# A minibinder against the KH-like domain of Der

Target, the KH-like domain of the GTPase Der from Paraburkholderia phytofirmans: AKLPTPKLTRALIDAVEFQQPRRRGPVRPKLRYAHQGGQNPPIIVIHGNALDAITETYKRYLENRFRETFKLTGTPLRIEFRSST

Starting binder, 72 residues: SIVDEFEAVLEELKETMDEKVAEELLRVAKRVLEEYPDNEPLRHFVEEAPEMTPEELVEMHELALEDLREAQ

The predicted pose of the binder on its target:
């Protein structure tokens, strides 16, 4: 499936607004934008800061939001985080 | 700087939503990409710009500007 960057990024922003990632001590993860990194399976690459602080639970939440938004229920979906320092 | 030019044109697009300003934004964005060819976010945004609405152009390029400023 083709997942345009503006739609992925808007979906990411909406997901974060609805339920923000938990702060882990002094570190606050910041999810800036998303783009597609692969097609079979769909891979969503998320760029931001301090993304190694994102919990597995929050990653699963994002996967579910993307799956619903893009009608990918029943399709394997991968999220990859890329953190800038 | 070219990033300063990019920011100025982006601000004008936000205020006007004018198609001519959107065309200028894309031209300046390509010049930014020439200077920063490894900027992965901007490359994606420029490649997809013809398929974007004016609202999407503003939103995506604001994110690109933030990324460029932080990379400095």
């Amino acid at each position: 499936a083709k997942l345009p960057t503006p739609k992925l990024t808007r979906a990411l922003i909406d997901a974060v607004e609805f339920q923000q990632p938990r702060r882990r001590g002094p570190v606050r993860p910041k999810l800036r934008y998303a783009h597609q990194g692969g097609q079979n399976p769909p891979i969503i690459v998320i760029h931001g800061n301090a993304l190694d602080a994102i919990t597995e639970t929050y990653k699963r939440y994002l996967e579910n939001r993307f799956r619903e938004t893009f009608k990918l229920t029943g399709t394997p979906l991968r999220i990859e985080f890329r953190s800038s320092t | 700087s070219i990033v300063d030019e990019f920011e100025a044109v982006l601000e004008e697009l936000k205020e006007t939503m004018d198609e001519k300003v959107a065309e200028e934004l894309l031209r300046v964005a390509k010049r930014v990409l020439e200077e920063y060819p490894d900027n992965e976010p901007l490359r994606h945004f420029v490649e997809e710009a013809p398929e974007m609405t004016p609202e999407e152009l503003v939103e995506m390029h604001e994110l690109a500007l933030e990324d460029l400023r932080e990379a400095q």

The target site combined a helix carrying T5, P6, K7, T9, R10 and I13 with strands carrying K30, R32, Y33, H35 and H47. The binder met it with helices 3 and 4 and the loop between them. All structures and binding effects here came from computation, not measurement. Residues belong to the binder unless marked as the target's.

## Helix 4 and the outer surface

The first mutant combined E66Y and E70D in helix 4, where E66 grazed target R32 and E70 formed a salt bridge with it. The modelled interaction got weaker. Neither new side chain could be placed reliably, but removing one carboxylate and shortening another may have left a poorer match for the arginine.

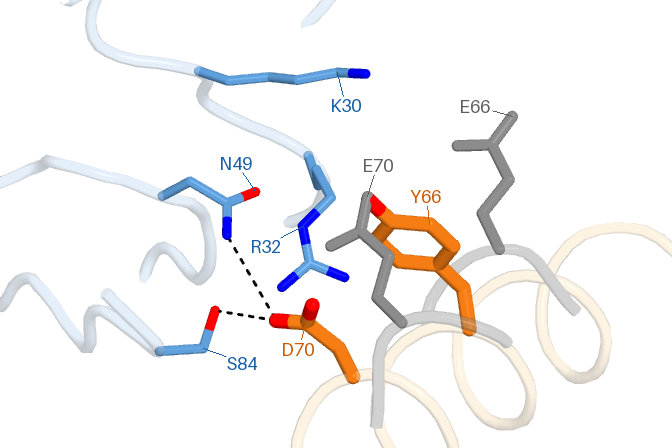
E70D and E66Y near target K30, R32, N49 and S84, with old side chains gray, new ones orange and target residues blue. Each close-up shows one of several predicted models, with close polar atoms joined by dashes; the text follows the consensus of the predictions, so the two can differ.

E34R in helix 2, with P54L and E55K in helix 4, replaced residues that had no consistent target contact. Predicted binding stayed about level, so the starting design remained the running best. The mutant's geometry was too uncertain to interpret.

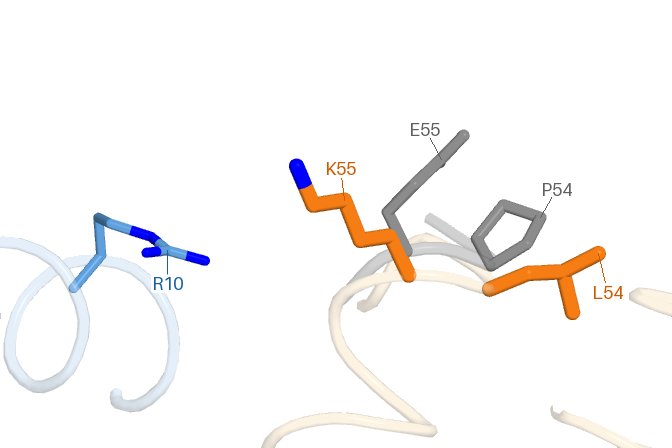
E55K and P54L with target R10.

## Helices 3 and 4 across the site

P41M changed a helix 3 proline that rested against target Y33. The modelled interaction strengthened, and this mutant became the running best. M41 packed against both target R32 and Y33, and H44 gained a hydrogen bond to that tyrosine, although M60 lost its contact with target T5. The longer, flexible methionine probably covered the strand surface better than the compact proline ring.

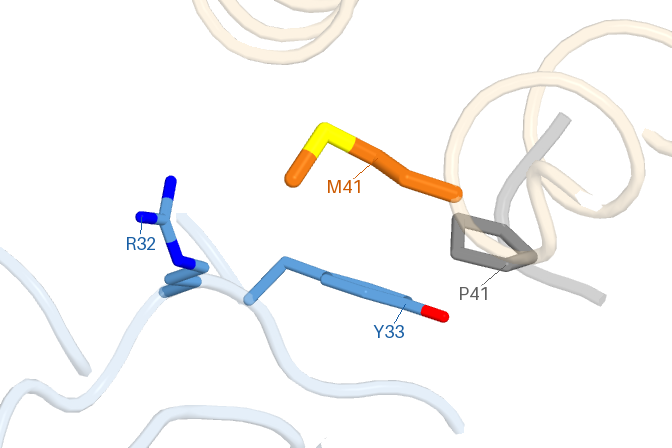
P41M beside target R32 and Y33.

Next came F6Y, D38N, H61N and D67E. Of the old residues, only D67 engaged the target, through a salt bridge to its R32. The result was a weaker modelled interaction. E67 only brushed that arginine, and F45 lost its packing against target Y33. New salt bridges, from E55 to target R10 and from E66 to target K30, did not compensate, nor did L63 settling against target I13. No single substitution could be blamed.

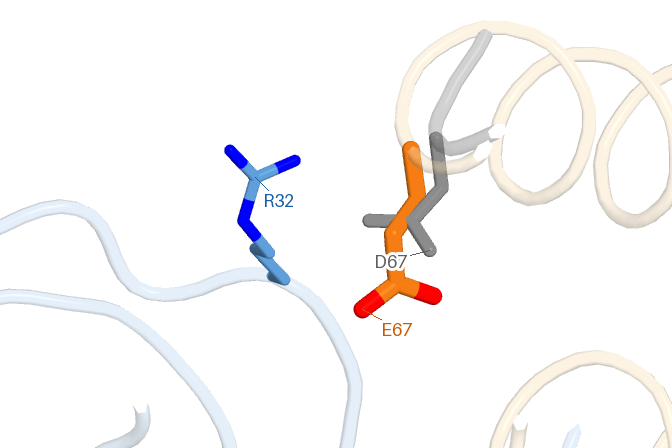
D67E beside target R32.

E48Y and M60I both faced the target helix. E48 had lain against target T5, hydrogen-bonding to its side chain and backbone, while M60 had covered target P6 and T9. Predicted binding fell sharply, and no dependable pose emerged. Tyrosine probably could not reproduce the carboxylate's hydrogen bonds, though branched isoleucine may also have fitted less well than methionine.

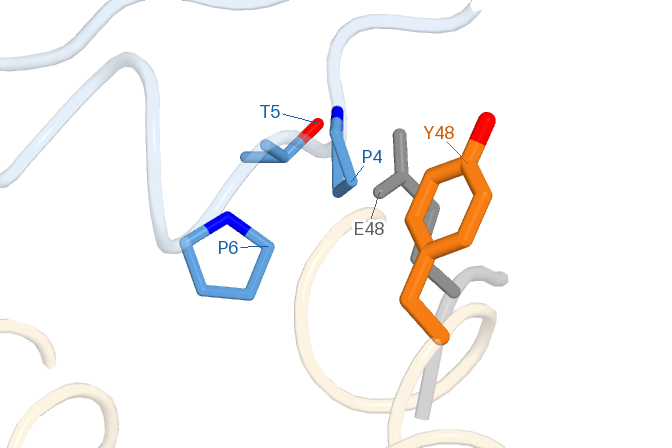
E48Y with target P4, T5 and P6.

Another mutant paired E11K, at a helix 1 position without a regular target partner, with D67E, again replacing the aspartate bridged to target R32. The modelled interaction grew stronger, and both substitutions were kept. E67 made only glancing contact with the arginine, while L63 met target I13 and E66 bridged to target K30. E48 kept its hydrogen bonds to target T5 but no longer packed there. Both gains had also accompanied the earlier D67E, suggesting that glutamate let helix 4 sit differently and that the earlier setback involved its companion substitutions.

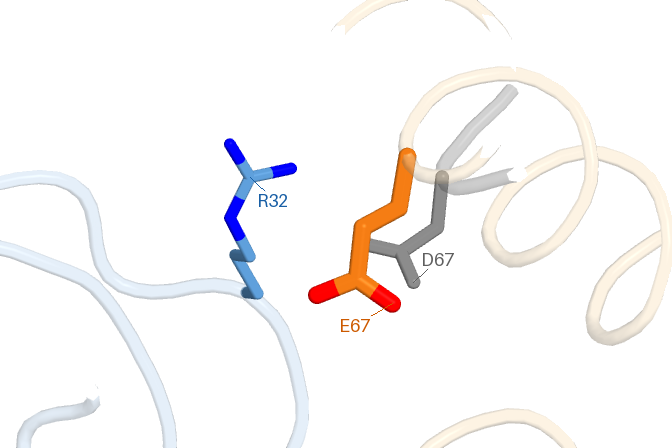
D67E and target R32.

H44N, E51Q and E56L were then made together. H44 had touched target Y33 and H35, hydrogen-bonding to the tyrosine. E51 had paired with target K2, and E56 with target K7 while leaning on target P6. The modelled interaction became far weaker. The new contacts could not be established, but losing an aromatic ring and the acidic partners of both lysines offered a plausible explanation.

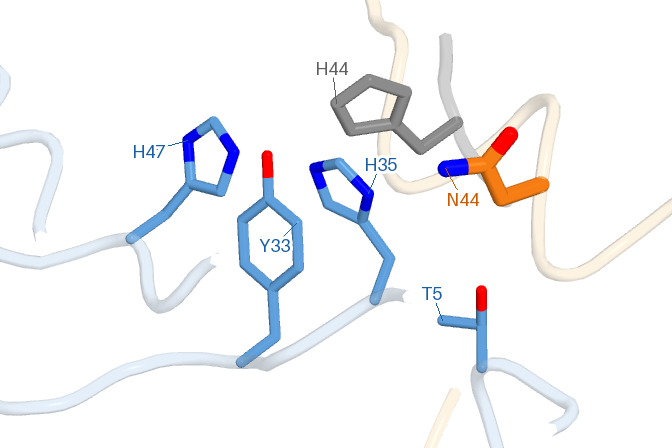
H44N among target T5, Y33, H35 and H47.

M41I, H44Y and E48L all lay in helix 3. M41 had contacted target R32 and Y33, H44 had contacted target Y33 and H35, and E48 had hydrogen-bonded to target T5. A large loss of predicted binding followed, with no trustworthy placement of the new residues. Leucine's side chain cannot form hydrogen bonds, which probably mattered, but the altered shapes at 41 and 44 could have contributed.

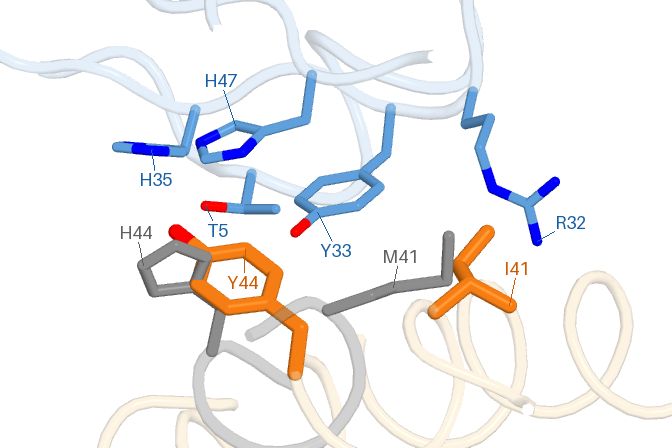
H44Y and M41I with target T5, R32, Y33, H35 and H47.

## The R32 side of the target and the binder's scaffold

V32A, H61F and A64V changed residues without stable target contacts, while the accompanying E67D shortened the glutamate that skimmed target R32. The modelled interaction weakened. D67 recovered its salt bridge, and target H47 gained a hydrogen bond from E40 and packing from H44. However, E48 lost its bond to the backbone of target T5, and the bridges to target K2 and K7 disappeared. The binder seemed to have shifted toward the strands at the expense of the helical end.

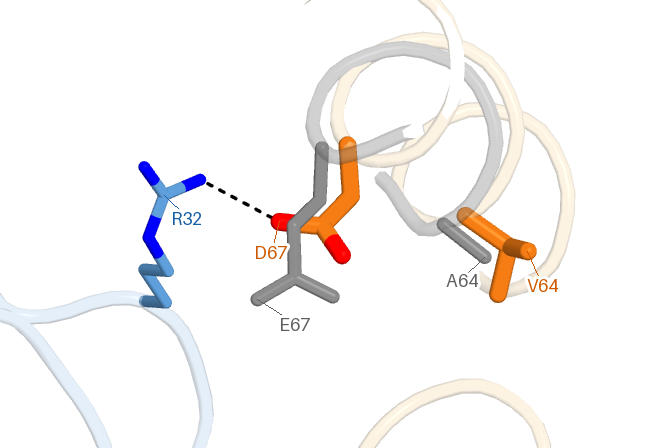
E67D and A64V near target R32.

N39S altered a residue in the loop before helix 3 that had no lasting contact with the target. Predicted binding strengthened slightly, and the serine was carried forward. It found no target partner either, so the contacts did not explain the gain.

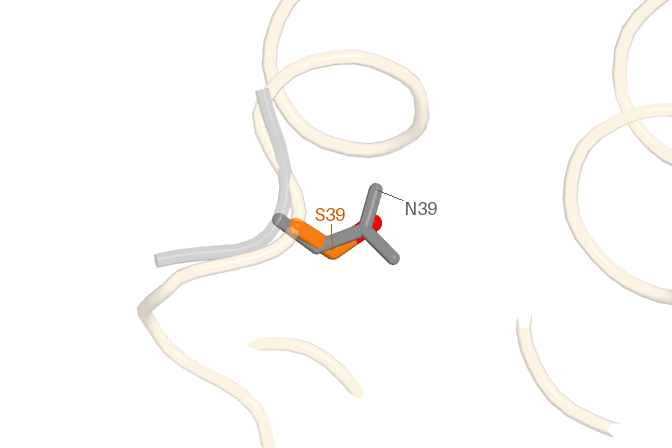
N39S, with no target residue close enough to draw.

L63I and E67D followed. L63 lay against target I13, and in this running best E67 both packed against target R32 and formed a salt bridge with it. The mutant was much weaker in its modelled interaction. I63 merely skimmed target T9, I13 and R32, and D67 hardly reached the arginine, which E66 now bridged. E56 traded target K7 for R10, H44 stopped packing against target Y33, and E70 lost a bridge to target K30. Branching closer to the backbone at 63, together with a shorter acid at 67, may have unseated helix 4.

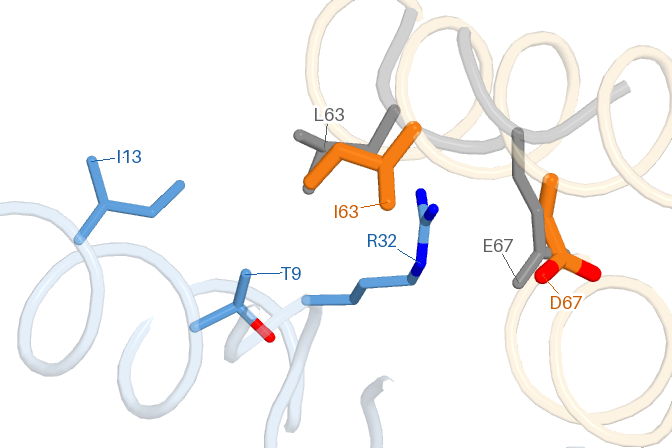
L63I and E67D with target T9, I13 and R32.

V3I and E34R changed helix 1 and helix 2 residues that did not regularly meet the target. The modelled interaction became a little stronger, and both joined the running best. Neither new residue engaged the target, and the loss of E70's bridge to target K30 offered no reason for the improvement.

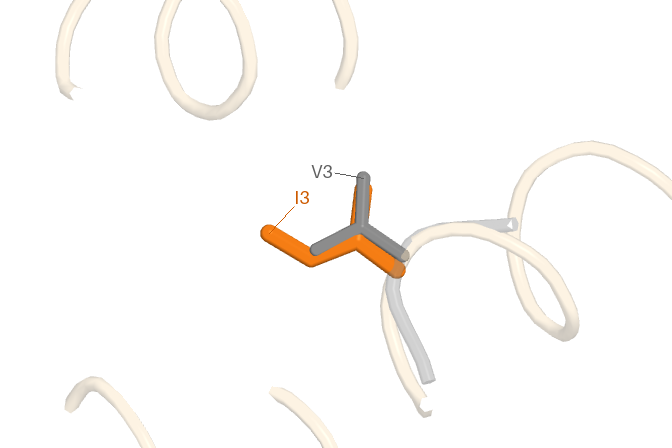
V3I, with no target residue within drawing range.

E15R, L26V and E47A, in helices 1, 2 and 3, likewise replaced residues without persistent target contacts. A slight rise in predicted binding made this the running best. The contacts were unchanged, leaving the cause unresolved.

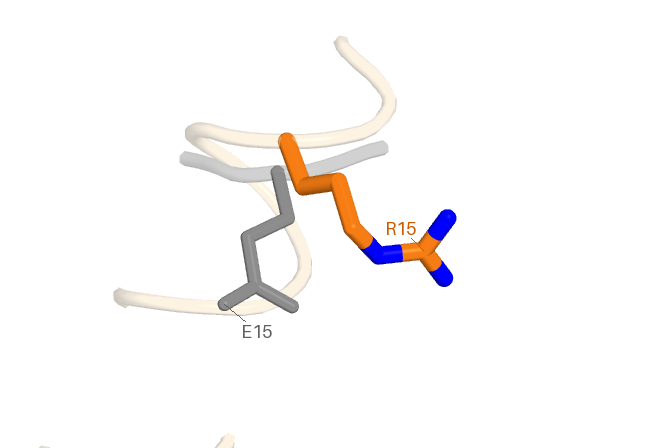
E15R, with no target residue near enough to show.

## Helix 3 against target Y33 and T5

D38N, F45I, H61N and E62S came as a set. Among the old residues only F45 had consistently touched the target, at its T5 and Y33. The modelled interaction got stronger, and all four were retained.

None of the new residues held a target contact. Instead, M41 gained a backbone hydrogen bond with target Y33, E48 packed against target T5, and E66 bridged to target K30. Packing was lost between M41 and target R32, H44 and target Y33, and L63 and target I13. Removing the phenyl ring may have let helix 3 resettle, although F45I was never tested alone.

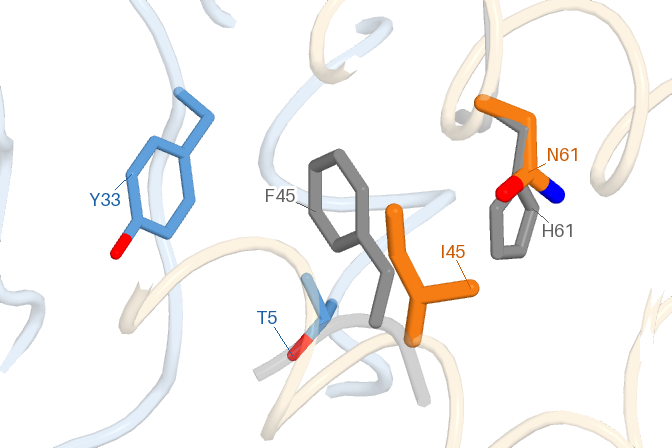
F45I and H61N with target T5 and Y33.

M41F replaced the methionine that lay against target Y33 and shared a backbone hydrogen bond with it. Predicted binding declined. F41 kept the packing but lost the hydrogen bond, while E40 picked up contacts with target H35, H47 and R82. The rigid ring probably disturbed a close approach that methionine had allowed.

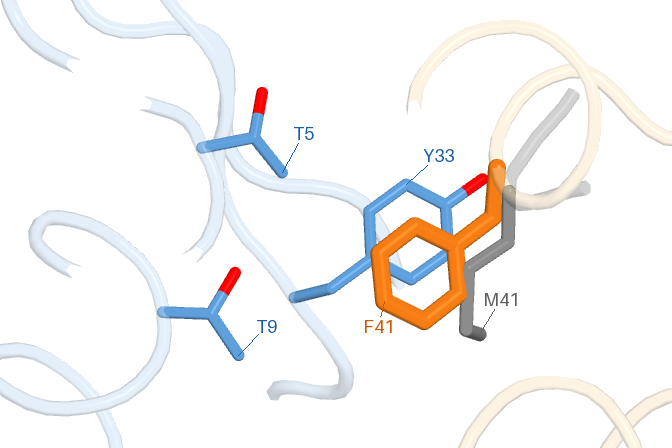
M41F near target T5, T9 and Y33.

K30E and E48S changed the binder's own K30, a helix 2 residue with no regular target contact, and the glutamate that packed against and hydrogen-bonded to target T5. The modelled interaction weakened greatly. E30 stayed out of the interface, and S48 scarcely reached the threonine. E66 lost its bridge to target K30, although H44 and L63 regained their packing against target Y33 and I13, respectively. Serine was probably too short to replace glutamate's hydrogen bonds, but an effect of the charge reversal could not be excluded.

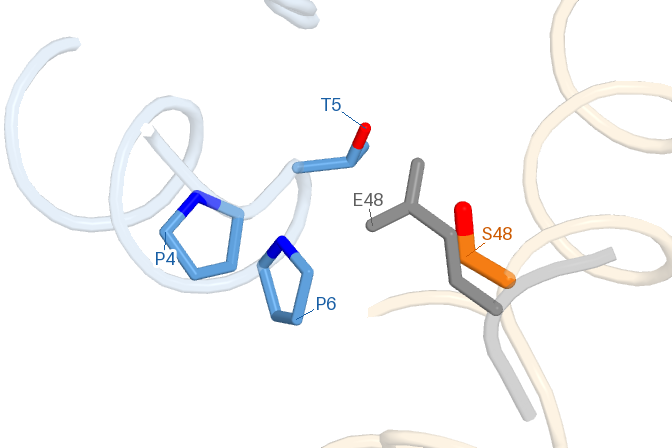
E48S with target P4, T5 and P6.

## The whole interface

The best design overall: SIIDEFEAVLKELKRTMDEKVAEELVRVAKRVLREYPNSEMLRHIVAEAPEMTPEELVEMNSLALEELREAQ

It carried V3I, E11K, E15R, L26V, E34R, D38N, N39S, P41M, F45I, E47A, H61N, E62S and D67E. Its modelled interaction was far stronger than the starting design's, and its interface was predicted with confidence.

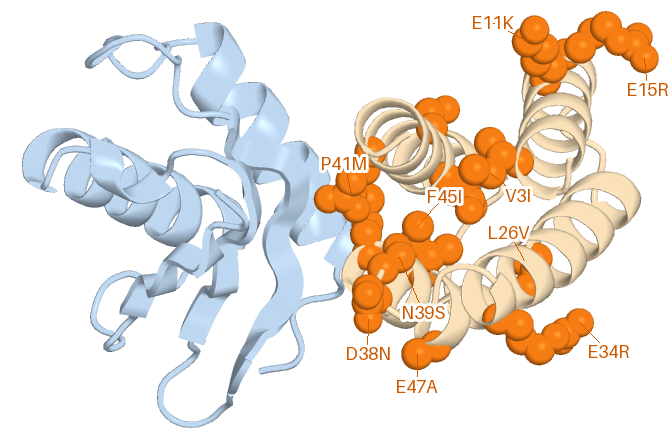
The final complex, with the target pale blue, the binder pale orange and side chains that differ from the start as orange spheres.

The predictions favored a flexible, nonpolar methionine at 41 against target Y33, where it outperformed both proline and phenylalanine in single substitutions. They also favored keeping a histidine ring at 44 against target H35 and a long hydrogen-bond acceptor, glutamate, at 48 against target T5. Nonpolar M52 and M60 covered target P6, with M60 extending to target T9. Around these contacts, glutamates matched the target's positive charges: E56 at its K7, E59 at its R10, and E66, E67 and E70 around its K30 and R32. An aromatic residue at 45 was not required.

The predictions argued most consistently against replacing E48, since every mutant with tyrosine, leucine or serine there fared far worse. They also disfavored mutants that replaced H44, neutralized E51 and E56, shortened E67 or E70, or put isoleucine at 60 or 63. All of these substitutions came with others, so their individual costs remained inferences.